The binder covers a surface of the bacterial ribonuclease P protein component made up of a short helix near the N-terminus, neighboring strands and the loops around them. This surface mixes nonpolar side chains and exposed backbone with several arginines.

Target sequence: MLPKVHRLTNSEDFRRTVRSGQRSVTPTLVLHSAFDGGDDPARFGVTVSKSVGGSVVRHRVARQIRHGILDRLTDVPSGSRWVIRALPAAGAQASGDRASPGTDVQDGIELALRGTGR

Starting binder, a 75-residue minibinder: DNEDEFEKQFDNFFDTYENYYPEYKKASKKKRREILKEFVKIAYKMFKGKNVSDEEVSKFSDEDLKRIFFYFSPQ

The two are predicted to dock like this:
Amino acid sequence: MLPKVHRLTNSEDFRRTVRSGQRSVTPTLVLHSAFDGGDDPARFGVTVSKSVGGSVVRHRVARQIRHGILDRLTDVPSGSRWVIRALPAAGAQASGDRASPGTDVQDGIELALRGTGR
Amino acid sequence: DNEDEFEKQFDNFFDTYENYYPEYKKASKKKRREILKEFVKIAYKMFKGKNVSDEEVSKFSDEDLKRIFFYFSPQ
Repeated sequence: MLPKVHRLTNSEDFRRTVRSGQRSVTPTLVLHSAFDGGDDPARFGVTVSKSVGGSVVRHRVARQIRHGILDRLTDVPSGSRWVIRALPAAGAQASGDRASPGTDVQDGIELALRGTGR
Repeated sequence: DNEDEFEKQFDNFFDTYENYYPEYKKASKKKRREILKEFVKIAYKMFKGKNVSDEEVSKFSDEDLKRIFFYFSPQ
């Protein structure tokens, strides 16, 4: 779904990003981000646990997250690494003012970037 | 690494956390410490590749155990 160049490629990057990265919280997601400063493309990992819902729901949420990443990708610094975790609320359908995973991933990226002074 | 297999390991880890969290909230003070110690062993294995013994984890303060457990809370 995401281009391979923008996917986390090894387990240690995933672990370090979750363990030591900056945390940004939105209504439907937690984002972990690490900023290494380099020319490598930004890389993302997405995790959606069973607490979010059944298989169809989890697949929809993952697609929403990936689409939101792609729409904002040009604003994301090179050399950055991200892990996005869906919260149970991500499985609910948007209604009225309810946040969606697609908009939340974009908001979460913006929050993380403001935290770095970027 | 195979990204699908690794993402599934993290899915399973967060499933585990989501199962422990309501048990922690309803448990007695004594049982809460038992839950925290079990979770911390799981987290060390997942994030540091370390098999922490029951003796080792029993030396952690309640504050340190809680810090690790609540790191994964969205609060």

All structures here are computed, as is every verdict on whether an edit strengthens, weakens or maintains binding; none is measured. Each mutant is made from the incumbent, the best design so far, and compared with it. Edits always refer to binder residues.

## Mutant 1

What does N2Y, in the binder's N-terminal loop, do?

Result: Predicted affinity falls sharply. N2 has no steady contact with the target, and the tyrosine mutant cannot be docked with confidence, so the contacts offer no explanation. The starting design remains the incumbent.

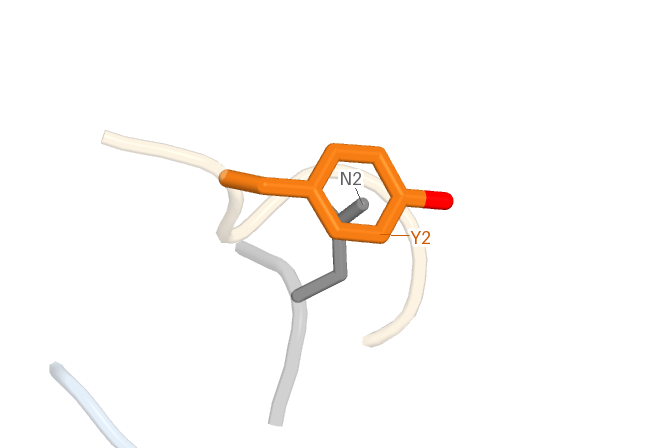
N2Y is overlaid on the incumbent's pose, with the old side chain gray and the new one orange; target residues, blue in these close-ups, are too distant to appear. These views use one predicted model apiece and draw its polar contacts as dashes; the description keeps to bonds found in a majority of the models.

## Mutant 2

How does D15K, a charge reversal in helix 1, fare?

Result: It is expected to hurt badly and is dropped. Binder D15 lies against target S49 and K50, hydrogen-bonding to S49 and to the K50 backbone. With lysine, no reliable binding pose emerges. A likely reason is that lysine cannot accept hydrogen bonds as a carboxylate does, and it brings positive charge to an already basic patch.

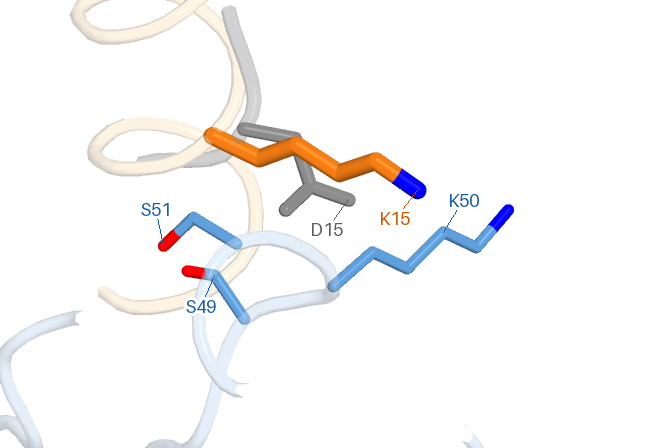
D15K is overlaid on the incumbent's pose beside target S49, K50 and S51.

## Mutant 3

What follows from E18D/K48Y/P74G, in helix 1, helix 2 and the C-terminal loop?

Result: The mutant is predicted to bind more tightly and becomes the incumbent, carrying all three edits forward. Binder E18 rests on target S51 and P88 and forms a salt bridge with R85. In this model the shorter D18 keeps the S51 contact and trades the others for hydrogen bonds to target S49 and S51.

Binder K48 only grazes target R19, whereas Y48 packs against it, replacing a like charge with a ring suited to lying along arginine. G74 gives up proline's packing on target L87 and merely brushes R23, V25, V30 and L87. Binder D11 also loses a backbone hydrogen bond to target T47. The new contacts at 18 and 48 are plausible gains, but no edit can be credited alone.

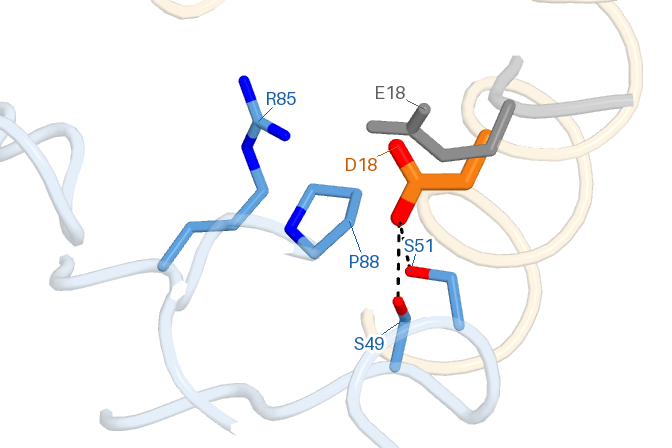
E18D is shown with target S49, S51, R85 and P88.

## Mutant 4

What is the effect of Y17I, in helix 1?

Result: The predicted effect is negative, so Y17 stays. Neither side chain holds a steady target contact. Elsewhere, binder F72 gains packing on target V18, while binder E7 leaves target F14 and binder D11 loses its hydrogen bond to target T47. The tyrosine may act indirectly, supporting the helix that presents these residues.

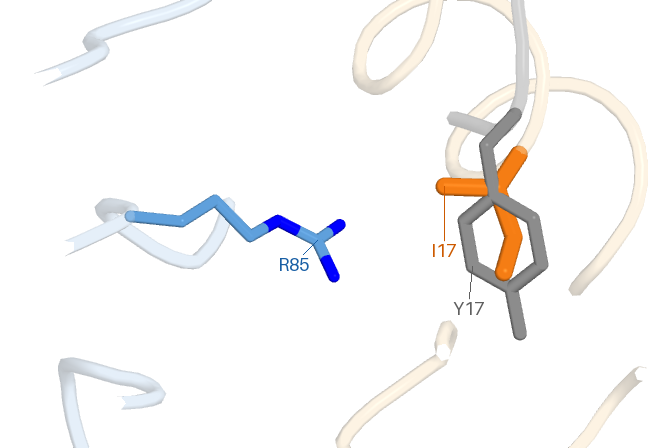
Y17I is shown with target R85.

## Mutant 5

How does Y48N/F70Y/G74Q, in helix 2, helix 4 and the C-terminal loop, compare?

Result: Predicted affinity drops steeply, and the edits are discarded. In the incumbent, Y48 packs on target R19, F70 grazes target R23, and G74 lightly touches target R23, V25, V30 and L87. The mutant has no trustworthy pose. Losing the ring at 48 or crowding position 74 could matter, but the three edits cannot be separated.

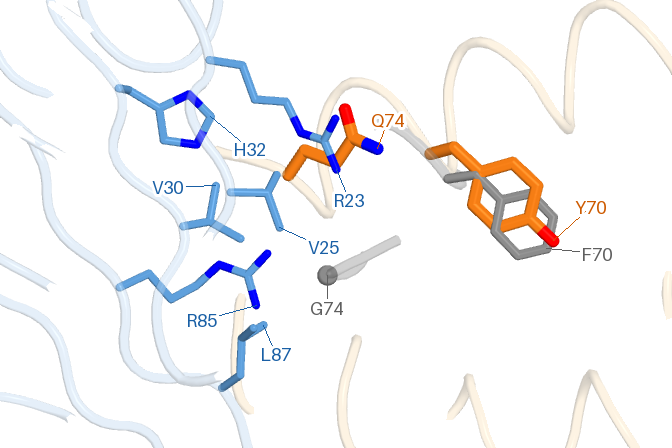
G74Q and F70Y are overlaid on the incumbent's pose near target R23, V25, V30, H32, R85 and L87.

## Mutant 6

What happens with F10A/D11W in helix 1 together with F47M in helix 2?

Result: This mutant is predicted to bind far more weakly and is set aside. Binder F10 and F47 both pack on target R15, and neither replacement does. A10 retains only target F14. M47 keeps target V18 and the backbone hydrogen bond to R19, but exchanges packing on R15 and R19 for target F14.

Binder D11 hydrogen-bonds to target T47 and the V48 backbone; W11 instead bonds to the V46 backbone and lies against T47, V48 and R58. Other contacts appear, including a salt bridge from binder D15 to target R58. These gains seem not to repay the lost aromatic cover and aspartate bonds, though each edit's share is unknown.

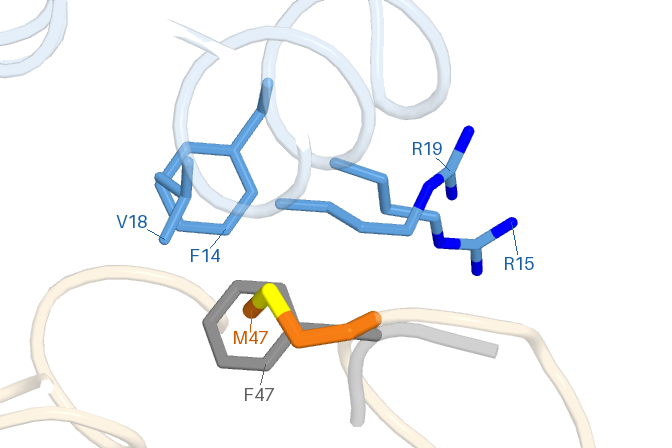
F47M is shown with target F14, R15, V18 and R19.

## Mutant 7

What does E3R, near the start of helix 1, do?

Result: Predicted affinity is essentially unchanged, and E3 is kept. Its salt bridge with target R7 gives way to an arginine that packs on R7 despite their like charges. The packing may offset the repulsion, or the salt bridge may contribute little.

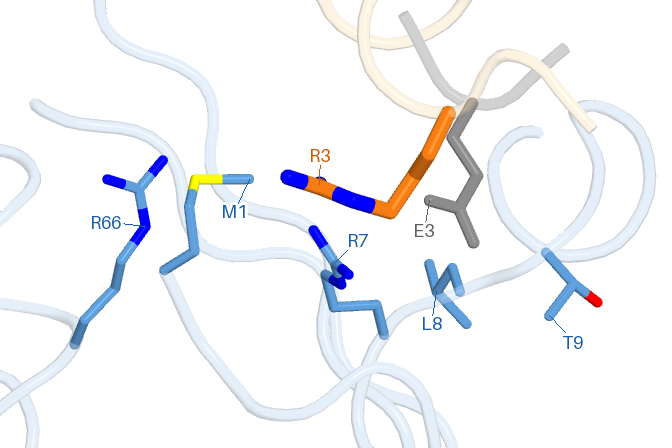
E3R is shown with target M1, R7, L8, T9 and R66.

## Mutant 8

How does Y17A, in helix 1, fare?

Result: The edit is expected to hurt and is not adopted. Like tyrosine, alanine makes no steady target contact, yet the helix's other contacts shift. Binder F10, D11 and D15 gain contacts with target S11, T47 and S51, respectively, while binder E7 and D15 lose packing on target F14 and S49. Since both isoleucine and alanine fall short, the large ring may help hold the binder's shape.

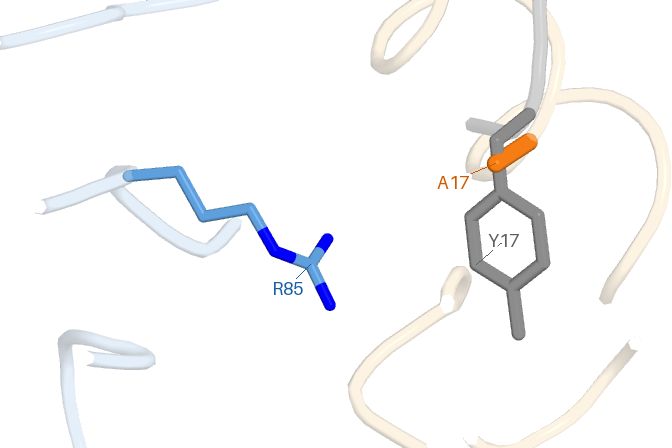
Y17A is shown with target R85.

## Mutant 9

What follows from F14D, in the binder's helix 1?

Result: The predicted effect is strongly negative, so the phenylalanine stays. Binder F14 packs on target T47 and R85, and the aspartate mutant yields no dependable pose. An acid might seem a good partner for R85, but this spot probably needs a broad nonpolar face that a small, charged side chain cannot supply.

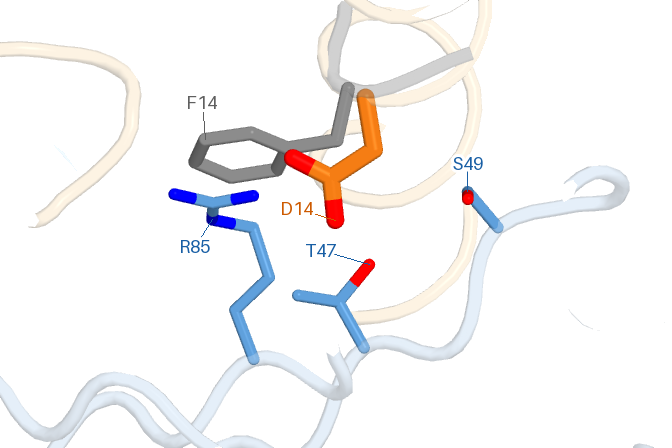
Binder F14D is overlaid on the incumbent's pose beside target T47, S49 and R85.

## Mutant 10

What is the effect of F6Y/Y17M in helix 1 with F72M in helix 4?

Result: Predicted affinity falls a long way, and the incumbent stands. Y6 retains the packing of F6 on target T9, N10, S11 and F14 and adds a hydrogen bond to the L8 backbone. M72 preserves its backbone bond to target R85 and adds packing on V18. M17, like Y17, has no steady contact, and binder E7 leaves target F14.

These contacts do not explain so large a drop. Replacing Y17 is a suspect, given the other mutants there, but the other two edits are not cleared.

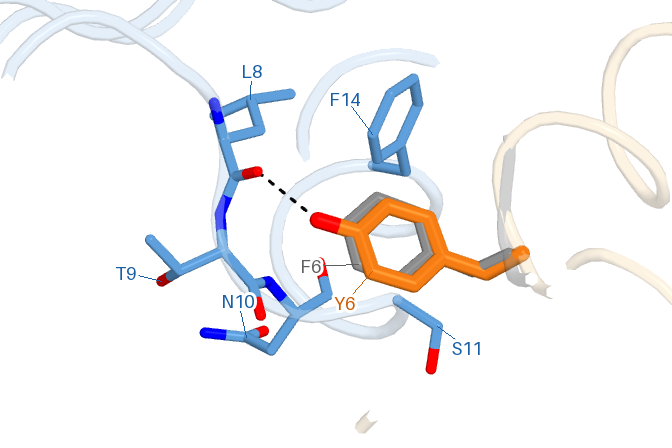
F6Y is shown with target L8, T9, N10, S11 and F14.

## Mutant 11

What does E7Q, in helix 1, do?

Result: Predicted affinity rises, and E7Q is carried forward in the new incumbent. Binder E7 packs on target F14, whereas Q7 hydrogen-bonds to the backbone of target V46. The starting design's glutamate also reaches that backbone, but the bond is absent from the outgoing incumbent. A neutral amide can both donate and accept hydrogen bonds, which may suit an exposed strand better than a carboxylate.

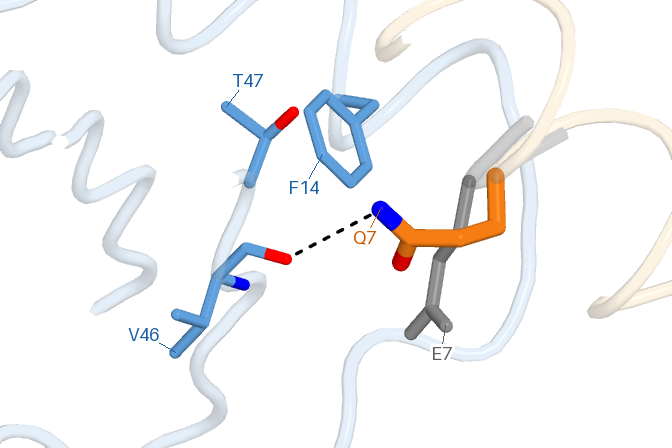
E7Q is shown with target F14, V46 and T47.

## Mutant 12

How does N2Y/F72Y/S73A, with edits near both ends of the binder, compare?

Result: Much weaker binding is predicted, and none of the edits is kept. Y72 and A73 preserve the hydrogen bonds that the binder's backbone makes to target R85 and R23. Position 2 has no steady contact before or after, but neighboring D1 loses its packing on target N10 and its hydrogen bonds to S11. That loss may contribute, although the blame cannot be assigned to one edit.

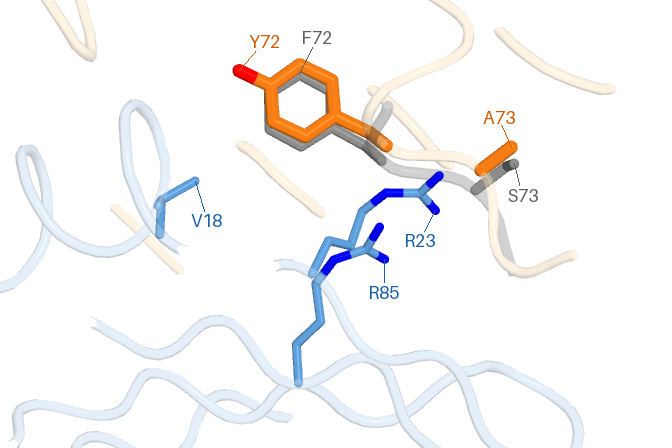
S73A and F72Y are shown with target V18, R23 and R85.

## Mutant 13

What does N2Y do alone on the present incumbent?

Result: Predicted affinity falls, and N2 stays. Unlike asparagine, Y2 packs on target N10, and binder F10 gains contact with target S11. However, binder D1 again loses its hold on target N10 and S11, suggesting that tyrosine displaces a useful neighbor. The milder drop than in mutant 12 also suggests that F72Y, S73A or both add a cost there.

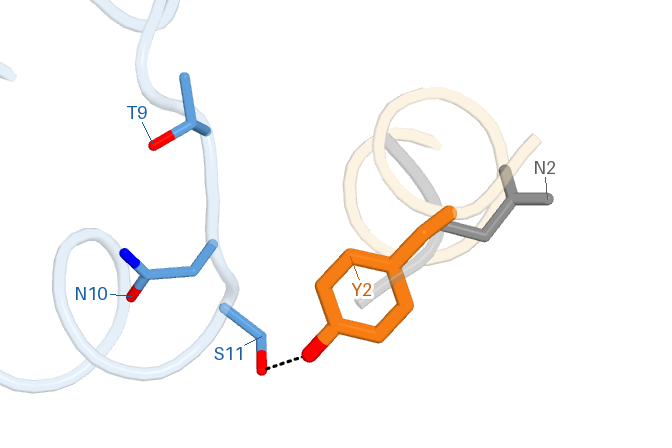
N2Y is shown with target T9, N10 and S11.

## Mutant 14

What follows from F60M, in the loop after helix 3?

Result: The predicted effect is neutral, and the incumbent is retained. Neither residue has a steady target contact, and methionine may be an adequate nonpolar substitute here.

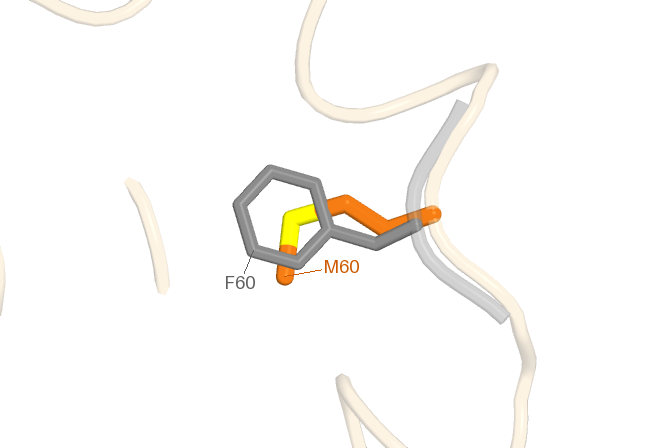
F60M is shown, with no target residue near enough to draw.

## Mutant 15

How does K59S, in helix 3, fare?

Result: It is expected neither to help nor to hurt, and is not taken up. Lysine and serine both lack steady target contacts, so this charge appears dispensable.

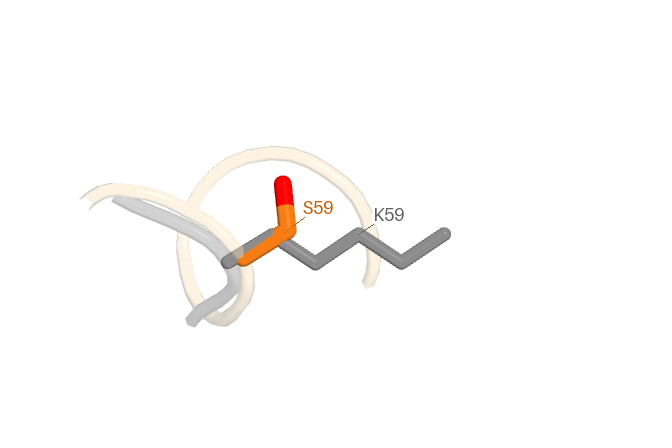
K59S is shown, with no target residue in range.

## Mutant 16

What is the effect of N19K, in helix 1?

Result: Predicted affinity holds about level, leaving N19 in place. Neither side chain steadily engages the target, which probably explains why lysine is tolerated here but not at binder position 15.

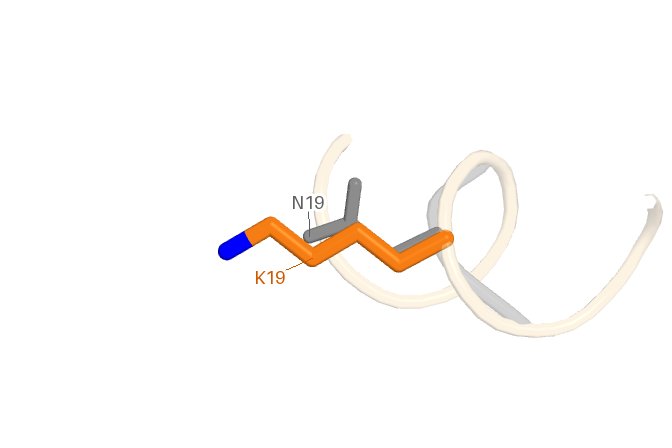
N19K is shown, with no target residue close enough to appear.

## The overall best design

The best design is mutant 11, which carries E7Q/E18D/K48Y/P74G: DNEDEFQKQFDNFFDTYDNYYPEYKKASKKKRREILKEFVKIAYKMFYGKNVSDEEVSKFSDEDLKRIFFYFSGQ

It is predicted to bind far more tightly than the starting design, and its interface is modelled with confidence. In this model, binder D18 reaches target R85 and P88 as well as S49 and S51, so shortening that side chain need not sacrifice the salt bridge.

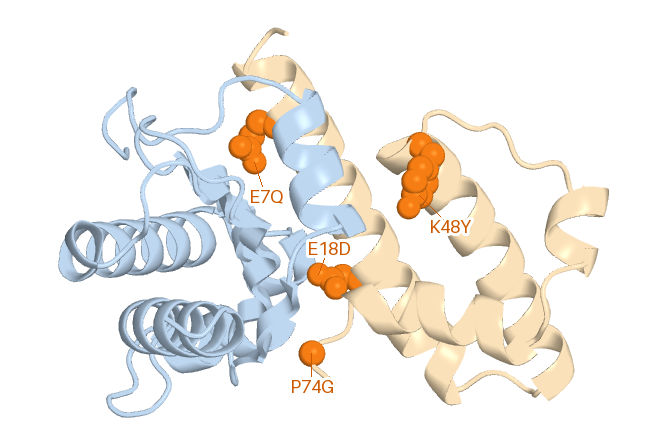
The final complex shows the target in pale blue, the binder in pale orange and the side chains that differ from the start as orange spheres.

## What this target wants

The predictions favor a first helix that combines aromatic and polar side chains. Binder F6 and F10 cover target F14 and its neighbors, while binder F14 lies on target T47 and R85. Between and beyond the rings, the favored residues are glutamine at 7 for the target's V46 backbone and aspartates at 11, 15 and 18 for its T47 to S51 stretch. Support for positions 6, 10, 11 and 18 comes only from contacts and combined edits.

With the same caveat, the models favor rings at binder 47 and 48 against the target's R15, V18 and R19 patch. Binder Y71, never edited, packs on target R23 and H32, and the binder's C-terminal backbone hydrogen-bonds to target R23 and R85.

The predictions argue against lysine at binder 15, aspartate at 14, tyrosine at 2 and replacing Y17, even though Y17 has no steady target contact. They tolerate the substitutions tried at binder 3, 19, 59 and 60.